Side-chain changes in a minibinder against lymphocyte antigen 96

The target is lymphocyte antigen 96 (MD-2) from a hyloid frog. The site combines β-strands and loops, with aromatic and aliphatic side chains interspersed among charged ones. The binder is a helical protein of 87 residues.

Target sequence: MFNVLLLFLGFAGAETNKKHLLCSSSKFEAFYEMCDNSPLPEITVEPCALSKTNPINFTMTVIPRKNIDRLQARVQIWKDNLSVSDRKYVLCTGVDDEYDFCGALKGETLKLYRSGRAFTHQYLFEGLYTMKAHLLVGEKEELLSCFTLTLNLKAPLI

Starting binder: MKKKKEVEEFLDKVYEDFEDLLEEFGSDGDGDDFFDAMDELFDKIEEKVKENFSEEEAKKLLEMIGILLFELMFIYIFFLAKKKAEQ

Here is the predicted structure of the unmutated complex.
């Protein structure tokens, strides 16, 4: 029984998904985790800086668990545990939509590369920001994945 | 209208304006034009907020708007900055 209990405790810990460091700097630290049973995607961010002048290069490798035909994202944001946004975005209207993840098949290795500048301003104050995204596929809005991004902003970014 | 309701309606309009920018520019896969348009719209909104609200209220409103910009940055970077290769 002792070995079974240790295995059960290990599975419970793995099933709760841990925060994983995305990147850290003197001004902020960012973590991500899955809030469903999806495997953790491989994510890189370079550089670890939010800048109006220097773009961030982001890569993600993921294997979708469902076909991506219609894709929506419900995004919820909290600041210091206060709900401040809850919005839904349509990311794919069908398999032929303009973004590279639209039409991806279940089991396909999807390698996403993004590059862009951060929009920052003086009113993005220090504190704990939590963003949760539910990705929903199809007309029935079935859950593809759920992830949470946590940003601890230690100082104003500008 | 009540003051609280007026603030909520103002924030809803701000959200719509930034969402419209995201729809207009997010499909290009290049963030420079989107960034410039968002920066310009934010400057107009900041001016309007400072004209019509007390310093304390203006700071709270601009913080909420700043969180919207954080959300739109997330959506743009993770989902919309790259479109399918041209055919």
């Amino acid at each position: 029984m002792f070995n079974v209990l240790l295995l059960f405790l290990g599975f419970a810990g793995a099933e709760t998904n841990k925060k994983h460091l995305l990147c850290s700097s003197s001004k902020f630290e960012a973590f991500y985790e899955m809030c469903d049973n999806s495997p953790l995607p491989e994510i890189t961010v370079e550089p670890c800086a939010l800048s109006k002048t220097n773009p961030i290069n982001f890569t993600m490798t993921v294997i979708p668990r469902k076909n991506i035909d219609r894709l929506q994202a419900r995004v919820q944001i909290w600041k210091d545990n206060l709900s401040v946004s809850d919005r839904k975005y349509v990311l794919c209207t069908g398999v032929d939509d303009e973004y590279d993840f639209c039409g991806a098949l279940k089991g396909e290795t999807l390698k996403l590369y993004r590059s862009g500048r951060a929009f920052t301003h003086q009113y993005l104050f220090e504190g704990l920001y939590t963003m949760k995204a539910h990705l929903l596929v199809g007309e029935k809005e079935e859950l593809l994945s759920c992830f949470t991004l946590t940003l601890n902003l230690k100082a104003p970014l500008i | 209208m009540k003051k609280k309701k007026e603030v909520e309606e103002f924030l809803d309009k701000v959200y719509e304006d930034f969402e419209d920018l995201l729809e207009e520019f997010g499909s290009d896969g290049d963030g420079d034009d989107f960034f410039d348009a968002m920066d310009e719209l934010f400057d107009k909104i900041e001016e309007k907020v400072k004209e019509n609200f007390s310093e304390e209220e203006a700071k709270k409103l601009l913080e909420m708007i700043g969180i919207l910009l954080f959300e739109l940055m997330f959506i743009y970077i993770f989902f919309l900055a790259k479109k399918k290769a041209e055919q």

All structures and outcomes here are computed, and none has been tested by experiment. Each variant is made from, and compared with, the baseline, which is the best design so far and initially the starting binder.

1. Of the baseline and the E71->Q variant, the better predicted binder is the baseline. In helix 3, both side chains lie against the target's V75, I77 and Y89 and hydrogen-bond to its S85 and Y89. The contacts do not explain the loss, although the carboxylate may make stronger hydrogen bonds than the amide.

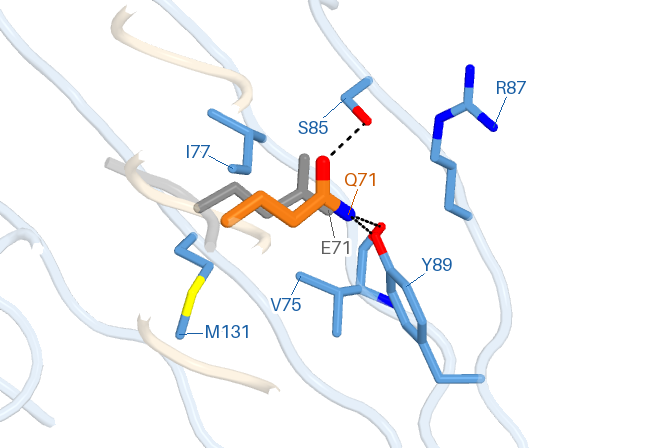
E71->Q near target V75, I77, S85, R87 and Y89, with the old side chain gray, the new one orange and target residues blue. Dashes in these pictures mark polar contacts in a single prediction; the text counts only contacts that most of the models share.

2. Carrying L22->E/E63->R, the binder is impaired in predicted binding. Position 22 in helix 1 loses its contact with target Y89. Position 63 in helix 3 still meets target F125 but gives up a salt bridge to target K79, which arginine cannot form. Either loss could contribute.

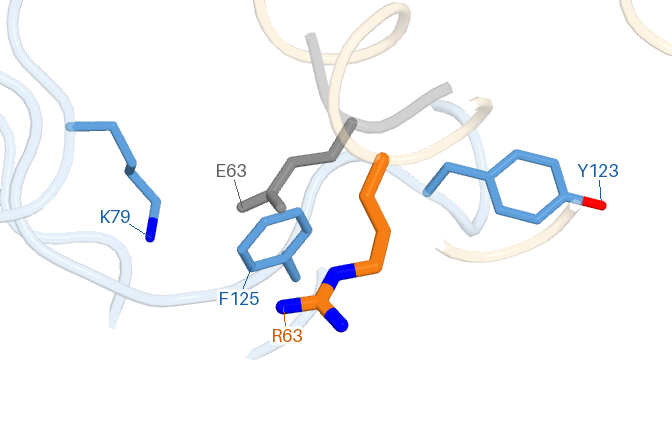
E63->R beside target K79, Y123 and F125.

3. With F70->W/L80->P in place, the binder is predicted to roughly match the baseline. Both positions lie in helix 3. The larger tryptophan keeps target L151, exchanges M131 for L50, L124, Y129 and L157, and hydrogen-bonds to the F119 backbone. Position 80 moves from target Y99 to L112, Y113 and R114. The rearrangement brings no apparent net gain.

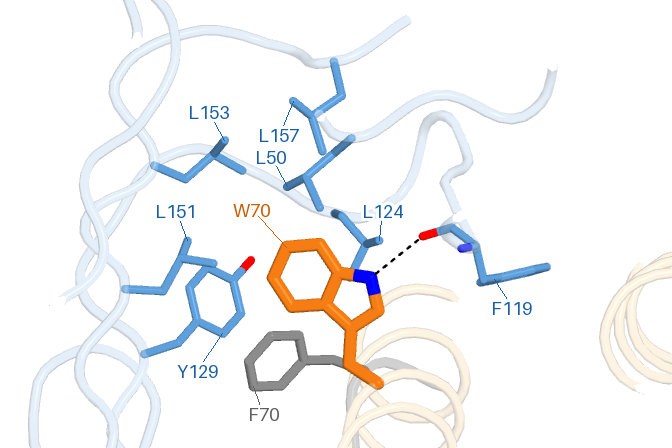
F70->W among target L50, F119, L124, Y129 and L151.

4. The S27->N/F79->Y variant is an approximately equivalent binder in the prediction. Loop position 27 loses a backbone hydrogen bond to target Y99. In helix 3, F79 contacts target L91, F101, L135 and F147, whereas tyrosine meets L91 and Y99 and hydrogen-bonds to the V90 backbone. Binder F78 picks up target L91 and F101, perhaps compensating.

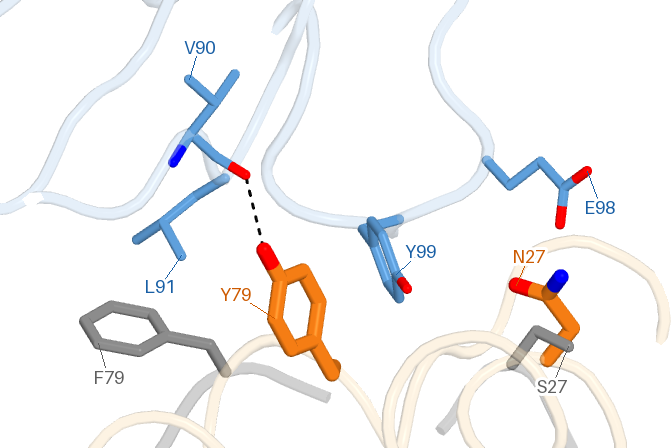
F79->Y and S27->N near target V90, L91, E98 and Y99, with the old binder laid onto the new pose.

5. Between the baseline and D32->Q/D39->A, the prediction prefers the baseline. In helix 2, the salt bridge from D32 to target R117 becomes a neutral hydrogen bond. Alanine at 39 loses the bridge to target K52 and most contact with F119. Removing two acids from beside basic residues plausibly costs attraction, though their shares cannot be separated.

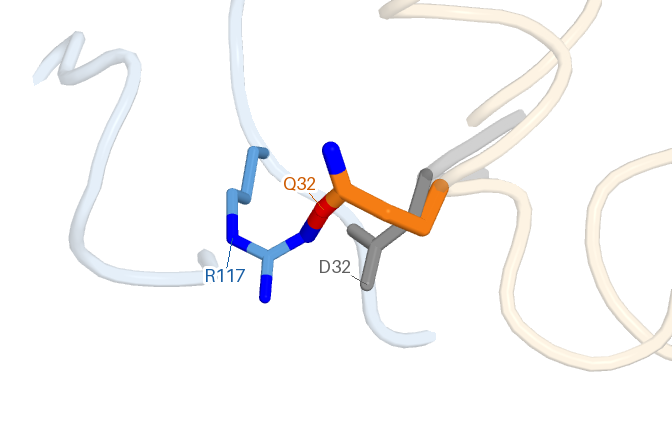
D32->Q beside target R117.

6. Carrying F79->L/K84->S, the binder is essentially unchanged in predicted binding. The smaller leucine leaves the phenylalanine's hydrophobic cluster and only grazes target L91 and Y99. Neither residue at loop position 84 holds a lasting contact. New contacts elsewhere, including binder F35 with target A118, may offset the loss.

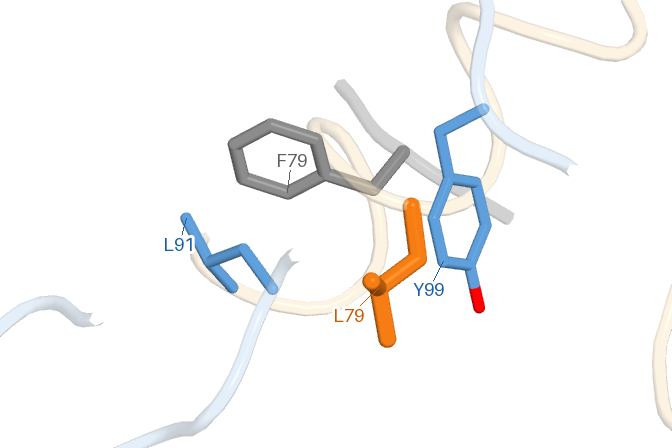
F79->L near target L91 and Y99, with the old binder laid onto the new pose.

7. With Y15->E, the binder is expected to perform about as well as the baseline. Tyrosine in helix 1 rests against target R87, and glutamate keeps that contact while adding a salt bridge. The ion pair may simply repay what the aromatic ring provided.

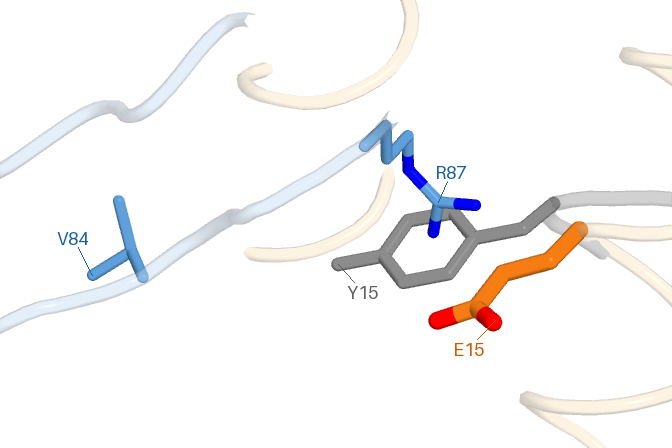
Y15->E near target V84 and R87.

8. The L22->E/L80->P variant, set against the baseline, is a comparable predicted binder. Position 22 again loses target Y89, while position 80 trades packing against target Y99 for a backbone hydrogen bond to it. That L22->E is tolerated here casts suspicion on E63->R in variant 2, without isolating it.

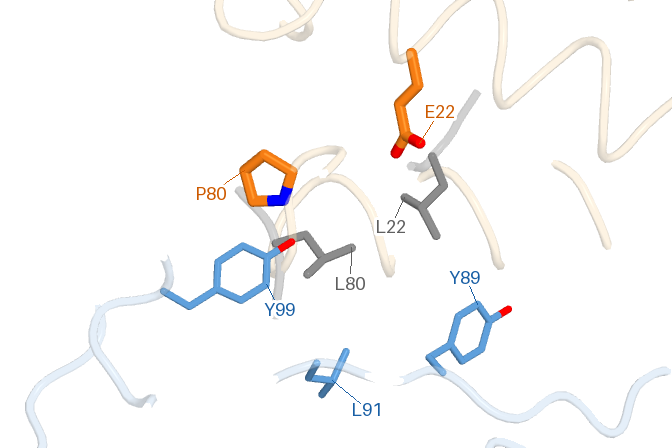
L80->P and L22->E near target Y89, L91 and Y99.

9. Of the baseline and the E46->I variant, neither is clearly the better predicted binder. Isoleucine in helix 2 preserves contact with target Y123 but cannot make the glutamate's hydrogen bonds to Q122 and Y123. Binder K50 also loses its bond to Y123, so these polar contacts appear dispensable.

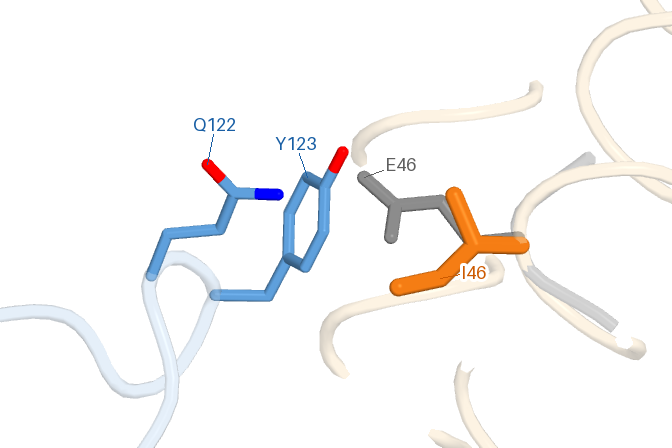
E46->I beside target Q122 and Y123.

10. Carrying I67->E/L80->Q, the binder is severely impaired in predicted binding. I67 in helix 3 nestles against target I77, V84 and Y129. Glutamate retains only V84 of these and pairs with target K79, while glutamine at 80 loses target Y99. The new salt bridge evidently fails to compensate for making two hydrophobic positions polar, though neither change is tested alone.

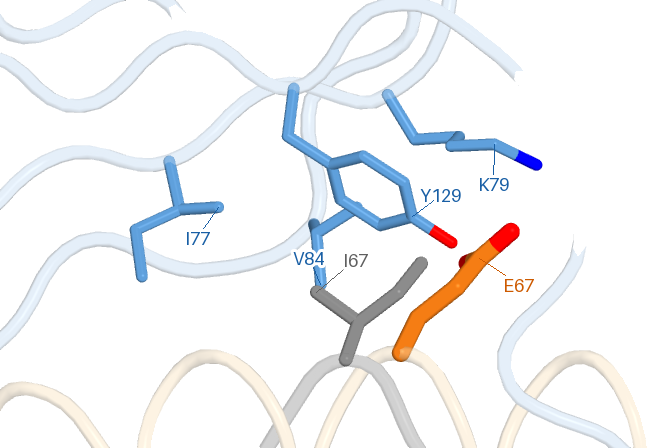
I67->E among target I77, K79, V84 and Y129.

11. With L80->G in place, the binder is predicted to underperform the baseline. Glycine scarcely reaches target Y99, although binder K82 now contacts that ring. Since both variants with proline here hold level, leucine itself seems inessential, and the cost may come from having no side chain or from a more flexible backbone.

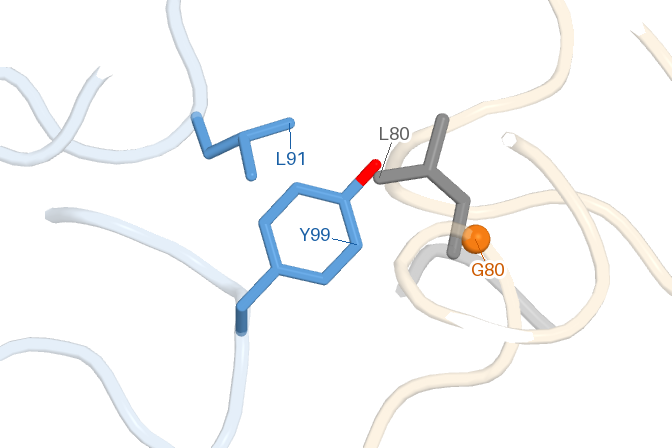
L80->G near target L91 and Y99.

12. The D32->E/G66->T variant is a stronger predicted binder and becomes the baseline. Glycine in helix 3 only brushes target H121 and L124, whereas threonine sits against Y123 and L124. Glutamate at 32 loses the salt bridge to target R117, while binder D12 gains one to target R87. Filling the space at 66 is an attractive explanation, but the gain belongs to the pair.

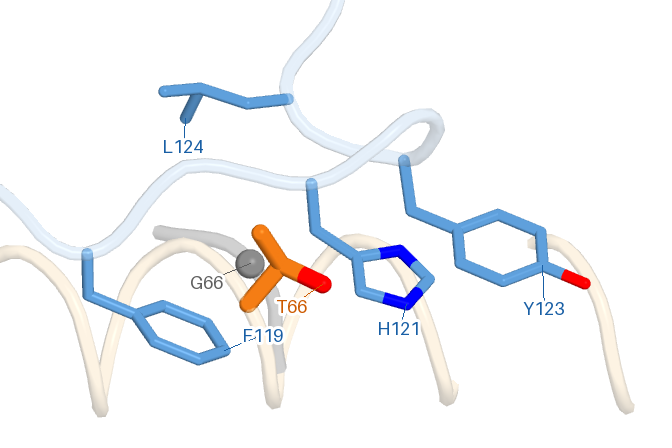
G66->T among target F119, H121, Y123 and L124.

13. Of the new baseline and its F35->R variant, the better predicted binder is the variant, which is carried forward. Phenylalanine in helix 2 contacts target K52, R117, A118 and F119. Arginine lies along R117, despite their like charges, and hydrogen-bonds to the A118 backbone. That bond may help, as may new contacts from binder F70, Y76 and F78 to target F119, Y89 and S115, respectively. Binder E32 also bridges to R117 in this model, possibly easing the repulsion.

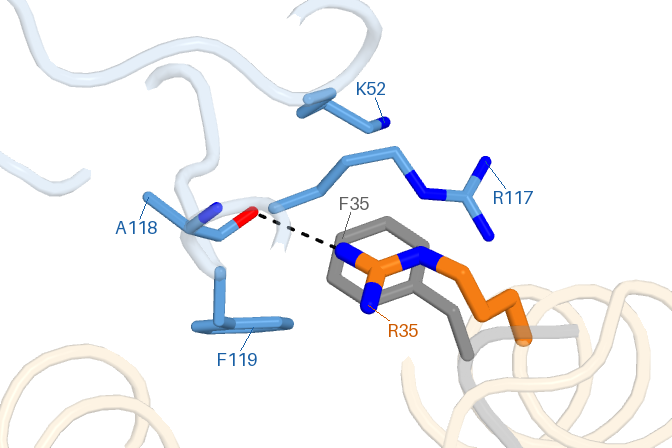
F35->R near target K52, R117, A118 and F119.

14. Carrying R35->E/L80->T, the binder loses predicted binding strength. Glutamate forms a salt bridge with target R117, but the bond to the A118 backbone disappears, as does binder E32's bridge. L80, which in this baseline contacts target L91, Y99 and F101, gives way to a threonine that keeps only Y99 and hydrogen-bonds to R114. The pose also shifts, so the loss cannot be assigned to either change.

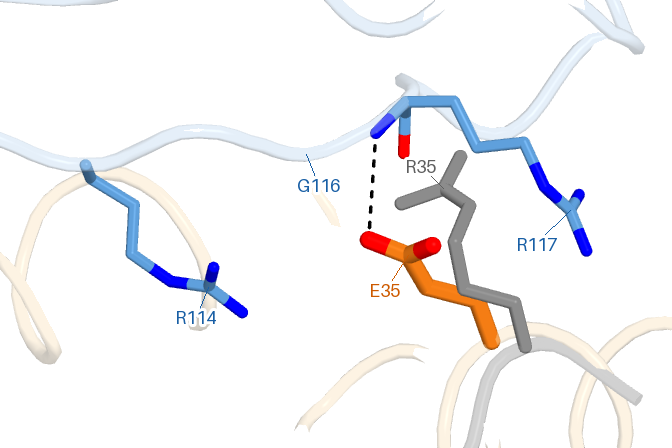
R35->E near target R114, G116 and R117, with the old binder laid onto the new pose.

15. With L69->V, the binder is predicted to fall short of the baseline. Both residues contact target F119 from helix 3, but binder M38 loses that ring, and binder Y76 and F78 lose target Y89 and S115. The shorter, β-branched valine is less suited to a helix and may loosen the surrounding packing.

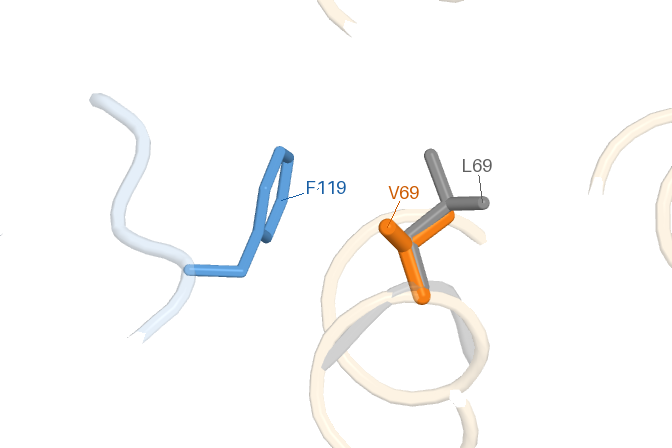
L69->V beside target F119.

The best design overall is variant 13, which carries D32->E/F35->R/G66->T. It is predicted to bind far better than the starting binder, and its interface is modelled with confidence.

Final binder: MKKKKEVEEFLDKVYEDFEDLLEEFGSDGDGEDFRDAMDELFDKIEEKVKENFSEEEAKKLLEMITILLFELMFIYIFFLAKKKAEQ

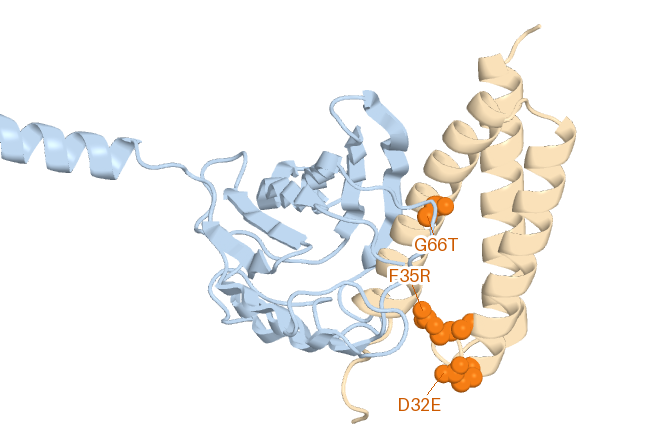
The final complex, with the target pale blue, the binder pale orange and side chains that differ from the start as orange spheres.

The predictions favor a largely hydrophobic helix 3 with a few well-placed polar groups. Single changes support glutamate at binder position 71, bonded to target S85 and Y89, leucine at 69 against target F119, and leucine over glycine at 80 near target Y99. They also favor arginine over phenylalanine at 35, where it reaches the target's A118 backbone.

Paired changes suggest, less firmly, a hydrophobic residue at 67 against target I77, V84 and Y129, threonine at 66 against target Y123 and L124, and acids at 63 and on helix 2 near the target's basic residues. Binder positions 15, 46, 70 and 79 appear more permissive. The predictions disfavor neutralizing 71, shortening 69 or 80, and exchanging hydrophobic packing for polar contacts at 67 and 80 together. An added salt bridge is not, by itself, a reason to expect stronger binding.